# Minibinder variants against a DUF432 domain-containing protein

The binder covers an exposed β-strand edge of its target, a DUF432 domain-containing protein, along with neighbouring strands and loops. This surface combines hydrophobic side chains with several lysines and arginines. All structures and binding effects here are computed estimates that would need confirming by experiment.

Target sequence: MPVKSNDVKIKLVPIPPLNHPAKRTNYVFLKLDKEIHLGENSAASIFVHCPIEIGIFLIYGDNHEPLDWVTCNPLNSRFGLYGSPDTGKLCKYAEVSLATDYDDSVSYVNAVMHIVIENTLSFAQTISKVIFPITDNNLYYKDSRSIIDGIKIIMKKRAAVNIAEVKPTLVDTEWATAPAWDKSITSIHNMEMTLE

Starting binder, 92 residues: MKKVLVSKSDLVKIKEIMEDIFDILENGGTVSDIIEKLKELEQILNLPKSNPSSEHIIDYDPDENKVRIIYRFEGTTIIITMENGEVIVEEE

A model of the two together, with the target as the first chain:
């Protein structure tokens, strides 16, 4: 028996900012609008405004069917290459500001993200560029506001190269978990960025 | 911001590359295809070899029939814009 149209609902949820203007990557490149100066053998904890898009889901029974997506920030249409053309990684690029806490999101536009940075190197570092595979980070929402699982960045020396290891960190929240928009099976539990 | 002087033959090549990048983004080409086009632009414009501190940013606006490549290195920015088939190369 066919389901009547009035038994169907539309739901708007946060999704990763990977669709506008075209889906080409699962990586996000956050360019911080303020450099973070981090001394040797020290750590910092920051919040950032991570961009999002809005997924439109068709709901009937227990089914959540993705229909379409929109962006409330159409100027966020950029890709960025992290690294050289020979070895680099194409990312969805955004210039982002720091947030004060998890309550500091802009409805429909961004999700607050917690970033913990540990510098285990024997010299100071300046951090302005963060990349991570956003598909490993769950999005959570309450009404029109969003938060996202964070990351931990550990700067360390491996062989002759300074690197930054990146891992997701789960948020403990009572907010609803957004359903998956695109089920990529590629998962990165430890990602590395080459440091200068 | 000032225009970068480019030979007529190089401008034709740059336009072809920019058209290819736009087409790859429009029609779903691979990341590897885009990266190859960025390398070609670096060679034609004789730009410094990319390193971890350099950035390539791609502004893709299909609604305005526009694509823009922003290459940042060591305090210098080169901008290549194609809008409605017309290409401009600028330095900041």
């Amino acid at each position: 028996m066919p389901v009547k149209s009035n038994d169907v609902k539309i739901k708007l949820v946060p999704i990763p900012p990977l669709n506008h203007p075209a889906k080409r990557t699962n990586y996000v490149f956050l360019k911080l609008d303020k450099e973070i100066h981090l001394g040797e053998n020290s750590a910092a904890s920051i919040f950032v405004h991570c961009p999002i898009e809005i997924g439109i889901f068709l709901i009937y029974g227990d089914n959540h069917e993705p229909l379409d997506w929109v962006t409330c920030n159409p100027l966020n249409s950029r890709f960025g290459l992290y690294g050289s053309p020979d070895t680099g990684k194409l990312c969805k690029y955004a210039e982002v500001s720091l947030a004060t806490d998890y309550d500091d999101s802009v409805s429909y536009v961004n999700a607050v993200m917690h970033i913990v940075i540990e510098n285990t190197l024997s010299f100071a570092q300046t951090i302005s560029k963060v990349i991570f595979p956003i598909t490993d980070n769950n999005l959570y929402y309450k009404d029109s506001r969003s938060i996202i699982d964070g990351i931990k960045i550990i700067m360390k020396k491996r062989a002759a190269v300074n690197i930054a290891e990146v891992k997701p960190t789960l948020v403990d929240t009572e907010w609803a978990t957004a359903p998956a928009w695109d089920k990529s099976i590629t998962s990165i539990h430890n990602m590395e960025m080459t440091l200068e | 911001m000032k225009k970068v002087l480019v030979s007529k033959s190089d401008l034709v090549k740059i336009k072809e590359i920019m058209e290819d990048i736009f087409d790859i983004l429009e029609n779903g080409g691979t990341v590897s295809d885009i990266i190859e086009k960025l390398k070609e632009l670096e060679q034609i414009l004789n730009l410094p070899k990319s390193n971890p501190s350099s950035e390539h940013i791609i502004d893709y606006d299909p609604d305005e029939n526009k694509v823009r490549i922003i290459y940042r290195f060591e305090g210098t920015t080169i901008i290549i814009t194609m809008e409605n088939g017309e290409v401009i190369v600028e330095e900041e």

The binder's first strand pairs with the target's backbone at F79 and L81, its second helix rests against target L81, P85 and L90, and its first helix reaches target R24. Each variant is made from, and compared with, the best design so far, called the incumbent.

## 1. I58→E

Binder I58, in the first strand, shares a backbone hydrogen bond with target F79. Relative to the incumbent, I58→E greatly weakens the predicted association.

No reliable bound arrangement emerges. Glutamate can make the same backbone bond, so the likely trouble is a charge placed in hydrophobic surroundings. I58 stays.

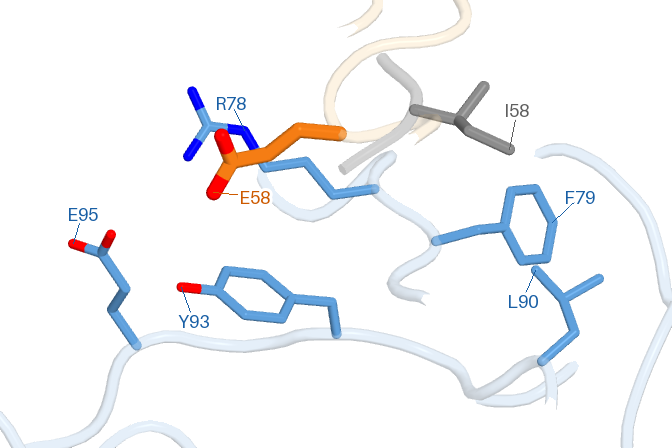
I58→E overlaid on the incumbent's pose, with the old side chain gray, the new one orange and target R78, F79, L90, Y93 and E95 blue. Here and below, any dashes link polar atoms that lie close in one sampled model; only those that persist from model to model count as bonds in the text.

## 2. I58→R and I70→V

Arginine replaces binder I58, opposite target F79, while valine replaces I70, a second-strand residue that grazes target R78. Carrying both, the binder is severely impaired in predicted binding.

Its placement on the target is uncertain. A charge at position 58 is again a plausible cause, although the two changes cannot be separated. Neither is kept.

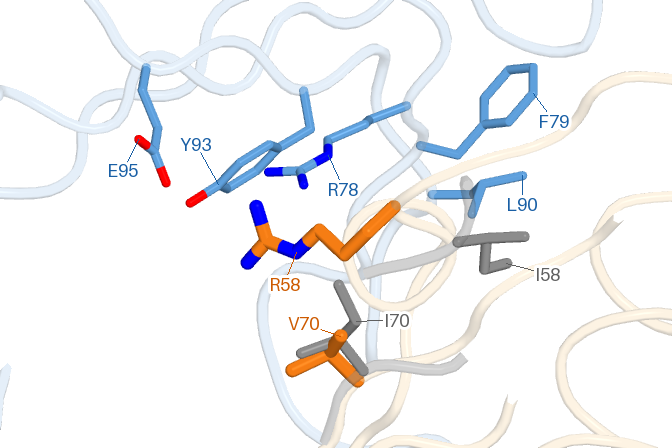
I58→R and I70→V overlaid on the incumbent's pose, with target R78, F79 and L90.

## 3. E55→K and I57→R

In the binder's first strand, E55 forms salt bridges with target K31 and K129, and I57 lies against target R78 and Y93. Together, E55→K and I57→R are predicted to make the design bind far worse.

The complex cannot be modelled with confidence. Both changes bring positive charge to an already positive patch, so repulsion is likely, though their separate effects are unknown. The starting design remains the incumbent.

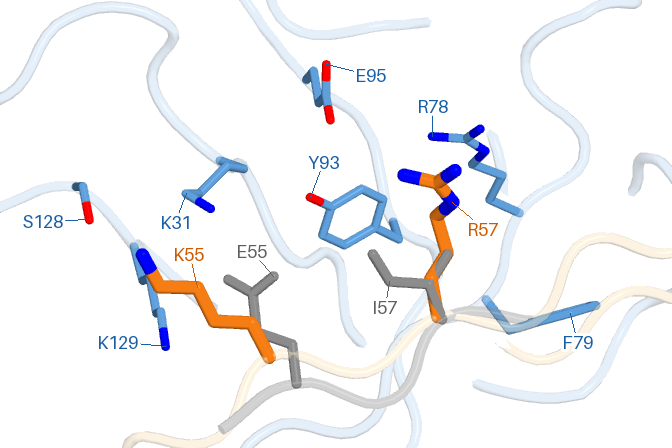
E55→K and I57→R overlaid on the incumbent's pose, with target K31, R78, Y93 and K129.

## 4. D61→F

Binder D61, late in the first strand, has no lasting contact with the target. The calculations indicate that D61→F favors complex formation.

The phenylalanine finds no steady partner either, and binder S50 loses its packing against target P85, so the contacts do not explain the gain. Phenylalanine generally suits β-strands better than aspartate and may steady the pairing strand. This variant becomes the incumbent.

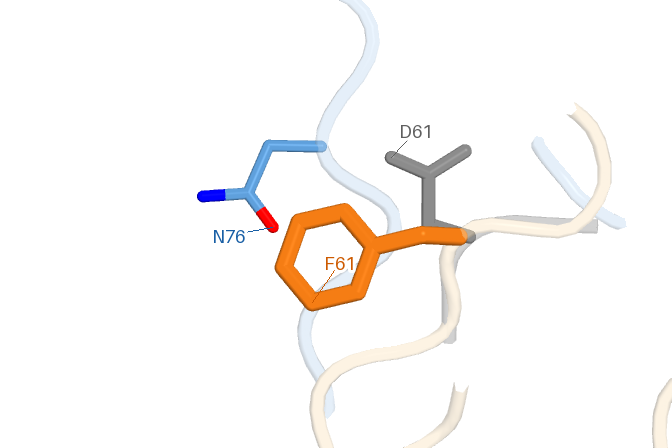
D61→F, shown with target N76.

## 5. I58→N

This variant puts asparagine in place of binder I58, the backbone partner of target F79. Incorporating I58→N is expected to reduce affinity sharply.

Again there is no dependable pose. Since asparagine is neutral, charge alone cannot account for the results here. The common thread is probably the loss of a hydrophobic, strand-favoring side chain. I58 is retained.

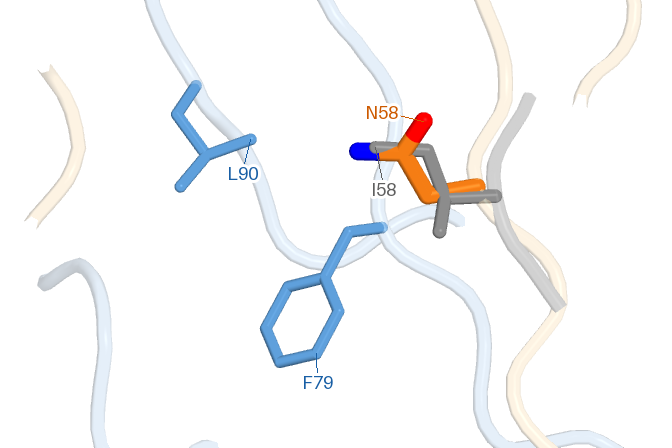
I58→N, shown with target F79 and L90.

## 6. I35→L

Binder I35, on the second helix, sits against target L81 and P85. Relative to the incumbent, I35→L greatly strengthens the modelled association.

Leucine touches the same residues, while binder S53 gains a backbone hydrogen bond to target K129 and contact with target E196. The two side chains are isomers, so shape is the likely cause: branching farther from the backbone suits a helix and may let the binder settle better. L35 is carried forward.

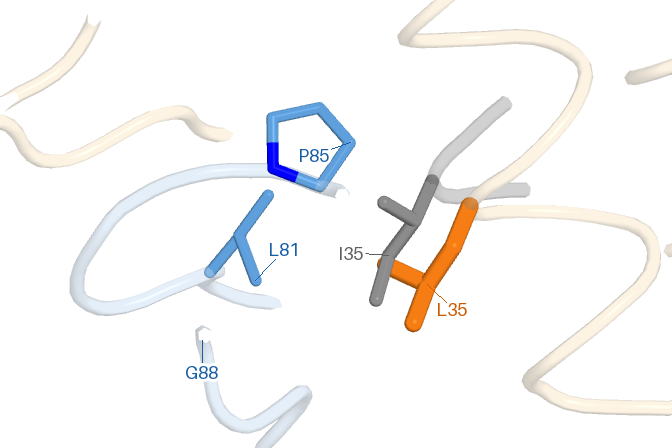
I35→L, shown with target L81, P85 and G88.

## 7. D59→Q

Binder D59, in the first strand, lies against target R78 and forms a salt bridge with it. With D59→Q, predicted binding is poorer than the incumbent's.

Glutamine keeps the packing but not the salt bridge, which probably explains the loss. Elsewhere, binder P52 replaces S53 against target E196, and binder R68 is no longer near target R78. D59 stays.

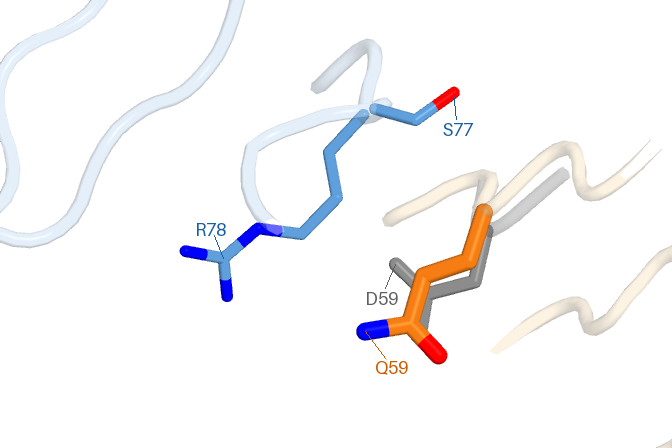
D59→Q, shown with target S77 and R78.

## 8. L35→W and Y60→F

Binder L35 touches target L81 and P85, and Y60, in the first strand, touches target P21. Together, L35→W and Y60→F make the design bind better in the prediction.

The pose shifts. W35 adds contact with target S84, and binder L38 reaches target L81. F60 nestles against target P21, A22 and F79 and extends the backbone pairing to target S77. In the first helix, E26 gains a backbone hydrogen bond to target R24 as binder I24 and G29 lose theirs, and binder L25 leaves target F79.

Broader hydrophobic coverage and longer strand pairing plausibly both help, but neither change can be credited alone. Both enter the incumbent.

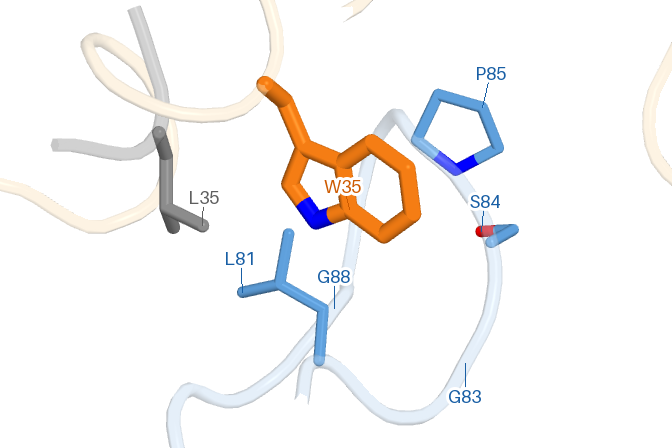
L35→W, shown with target L81, G83, S84, P85 and G88.

## 9. I70→W

Binder I70 makes only glancing contact with target R78. The calculations indicate that I70→W is roughly neutral toward complex formation.

Tryptophan also just brushes R78. Other contacts are traded: binder L25 regains target F79, for example, while binder P52 and E55 lose hydrogen bonds to target K129 and Y93, respectively. The extra bulk seems tolerated without adding much, and I70 stays.

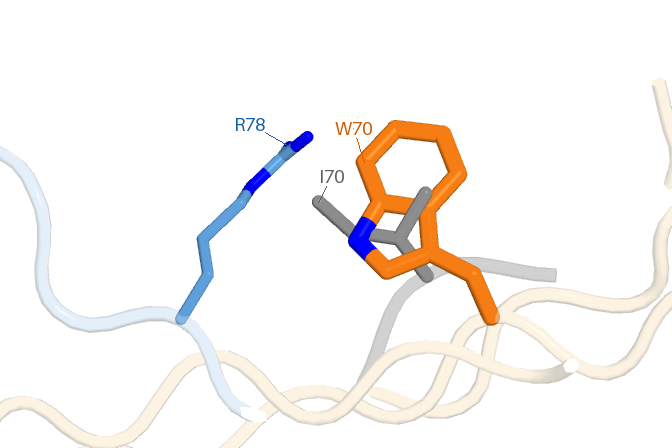
I70→W, shown with target R78.

## 10. F61→A

In the incumbent's present pose, binder F61 rests against target S77. Incorporating F61→A is expected to reduce affinity.

Alanine has no steady target contact. Phenylalanine has now outranked both aspartate and alanine, perhaps because it supports the strand and, in this pose, adds some packing. F61 is retained.

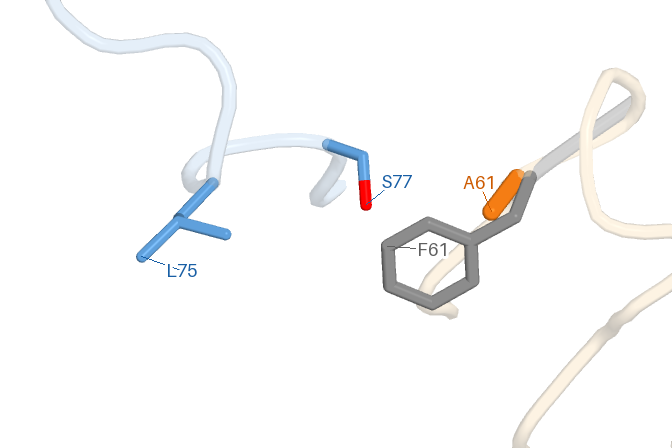
F61→A, shown with target L75 and S77.

## 11. I70→E

Glutamate replaces binder I70, at the fringe of target R78. Relative to the incumbent, I70→E greatly weakens the computed association.

The loss comes despite a new salt bridge to R78. Since isoleucine and tryptophan fare alike, the position probably needs a hydrophobic side chain, perhaps for the binder's own packing, and an ion pair may not repay the cost of shielding glutamate from water. The change is dropped.

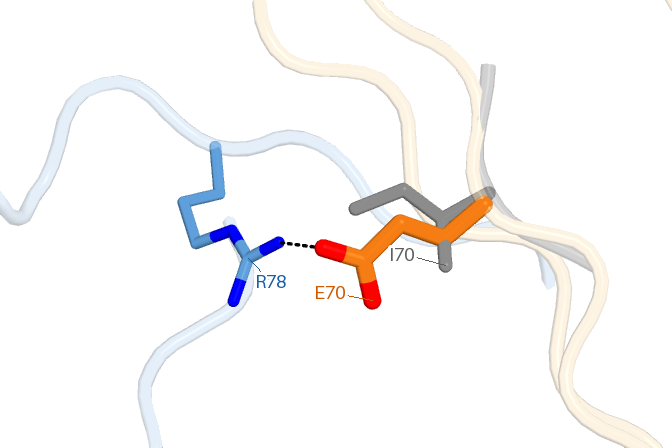
I70→E, shown with target R78.

## 12. P62→M

Binder P62, in the loop after the first strand, lightly touches target P21. Carrying P62→M, the binder is essentially unchanged in predicted binding.

Methionine only skims target P21 and R24, and binder F60 loses contact with target A22. The position appears too peripheral for this change to matter. P62 stays.

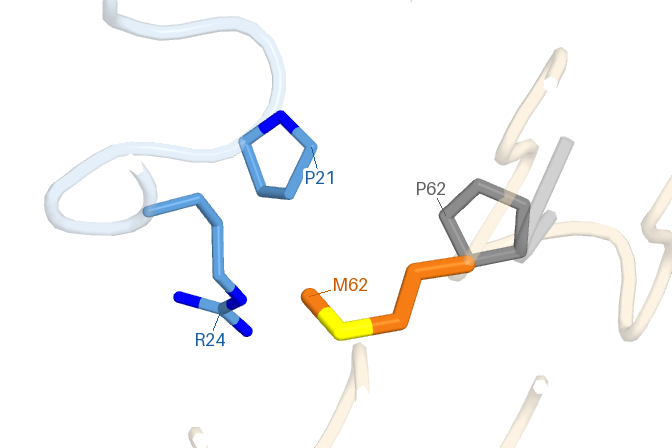
P62→M, shown with target P21 and R24.

## 13. W35→S

Binder W35 covers target L81, S84 and P85. W35→S is predicted to make the design bind far worse.

Serine reaches only P85, and binder F60 and P52 lose their packing against target F79 and E196, respectively. New contacts, including a salt bridge from binder K39 to target D86, do not compensate. A small polar side chain probably leaves this hydrophobic patch underfilled. W35 is retained.

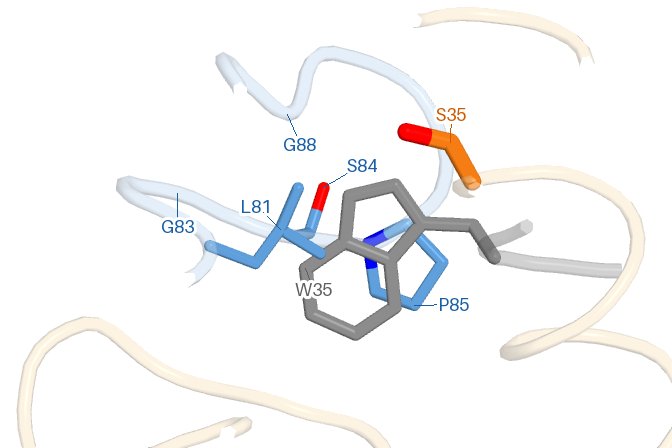
W35→S, shown with target L81, S84 and P85.

## 14. R68→Y

Binder R68, in the second strand, sits close to target R78, which is also positive. The calculations indicate that R68→Y disfavors complex formation.

Tyrosine makes no lasting target contact, and binder F60 slips off target A22. Removing a repulsion might be expected to help, so the contacts explain little. Arginine may help position the binder's own acidic residues, such as D59. R68 stays.

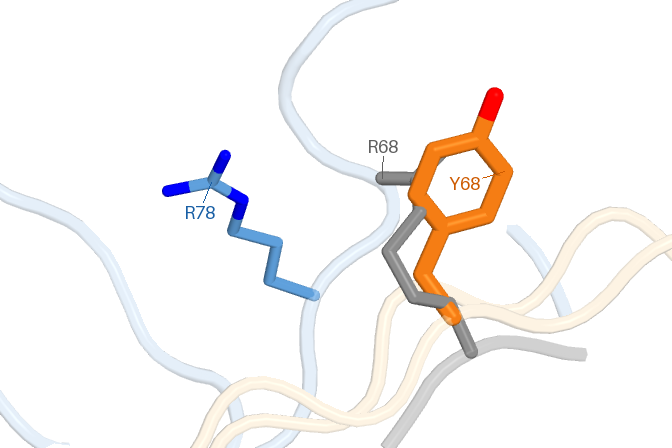
R68→Y, shown with target R78.

## 15. P52→D

Binder P52, in the loop before the first strand, makes a backbone hydrogen bond to target K129 and leans against target E196. Incorporating P52→D is expected to leave affinity about the same.

Aspartate keeps the hydrogen bond and loses the E196 contact, suggesting that this packing contributes little. The incumbent stands.

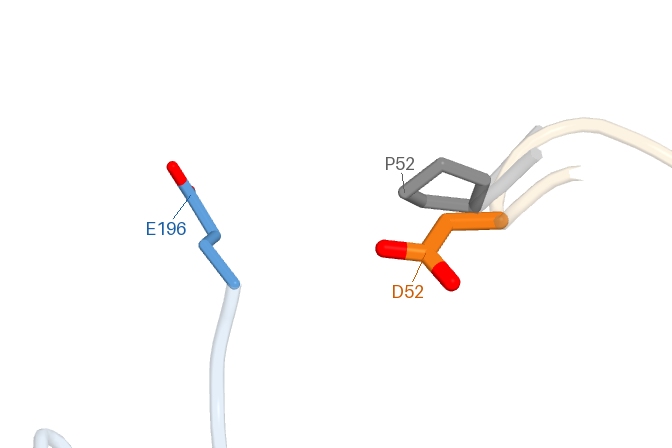
P52→D, shown with target E196.

## The best design and what the target wants

The best design overall is variant 8, which differs from the start by I35→W, Y60→F and D61→F. Its predicted binding is far better than the start's, and its interface is modelled with confidence.

Final binder: MKKVLVSKSDLVKIKEIMEDIFDILENGGTVSDIWEKLKELEQILNLPKSNPSSEHIIDFFPDENKVRIIYRFEGTTIIITMENGEVIVEEE

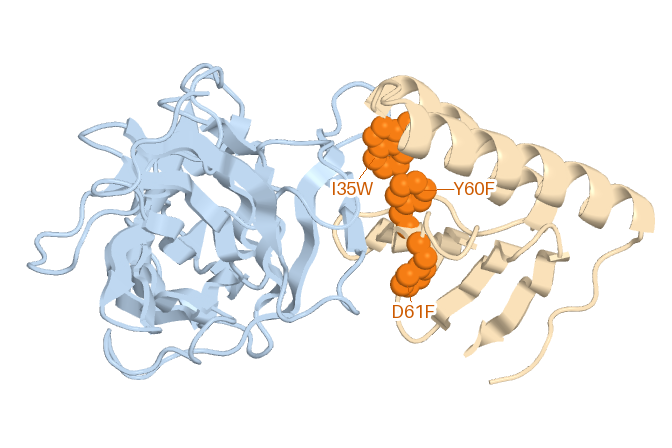
The final complex, with the target pale blue, the binder pale orange and the side chains that differ from the start as orange spheres.

The predictions favor a binder strand whose H56, I58 and F60 pair through the backbone with target L81, F79 and S77. Along that strand they prefer isoleucine at 58 and phenylalanine at 61. On the second helix, they favor a large hydrophobic side chain at 35 over target L81 and P85. Leucine ranks well above isoleucine, and tryptophan combined with F60 ranks higher still.

The favored designs also meet the target's positive charges with acids, binder D59 at target R78 and binder E55 at target K31, and keep hydrophobic binder I57 against target R78 and Y93. Of these three, only D59 is tested alone. Binder R68 is preferred to tyrosine despite the like charge nearby, while loop positions 52 and 62 tolerate the changes tried.

In the binder, the predictions argue against polar or charged residues at 58, a small polar residue at 35, positive charges at 55 and 57 together, and glutamate at 70, even though it forms a salt bridge.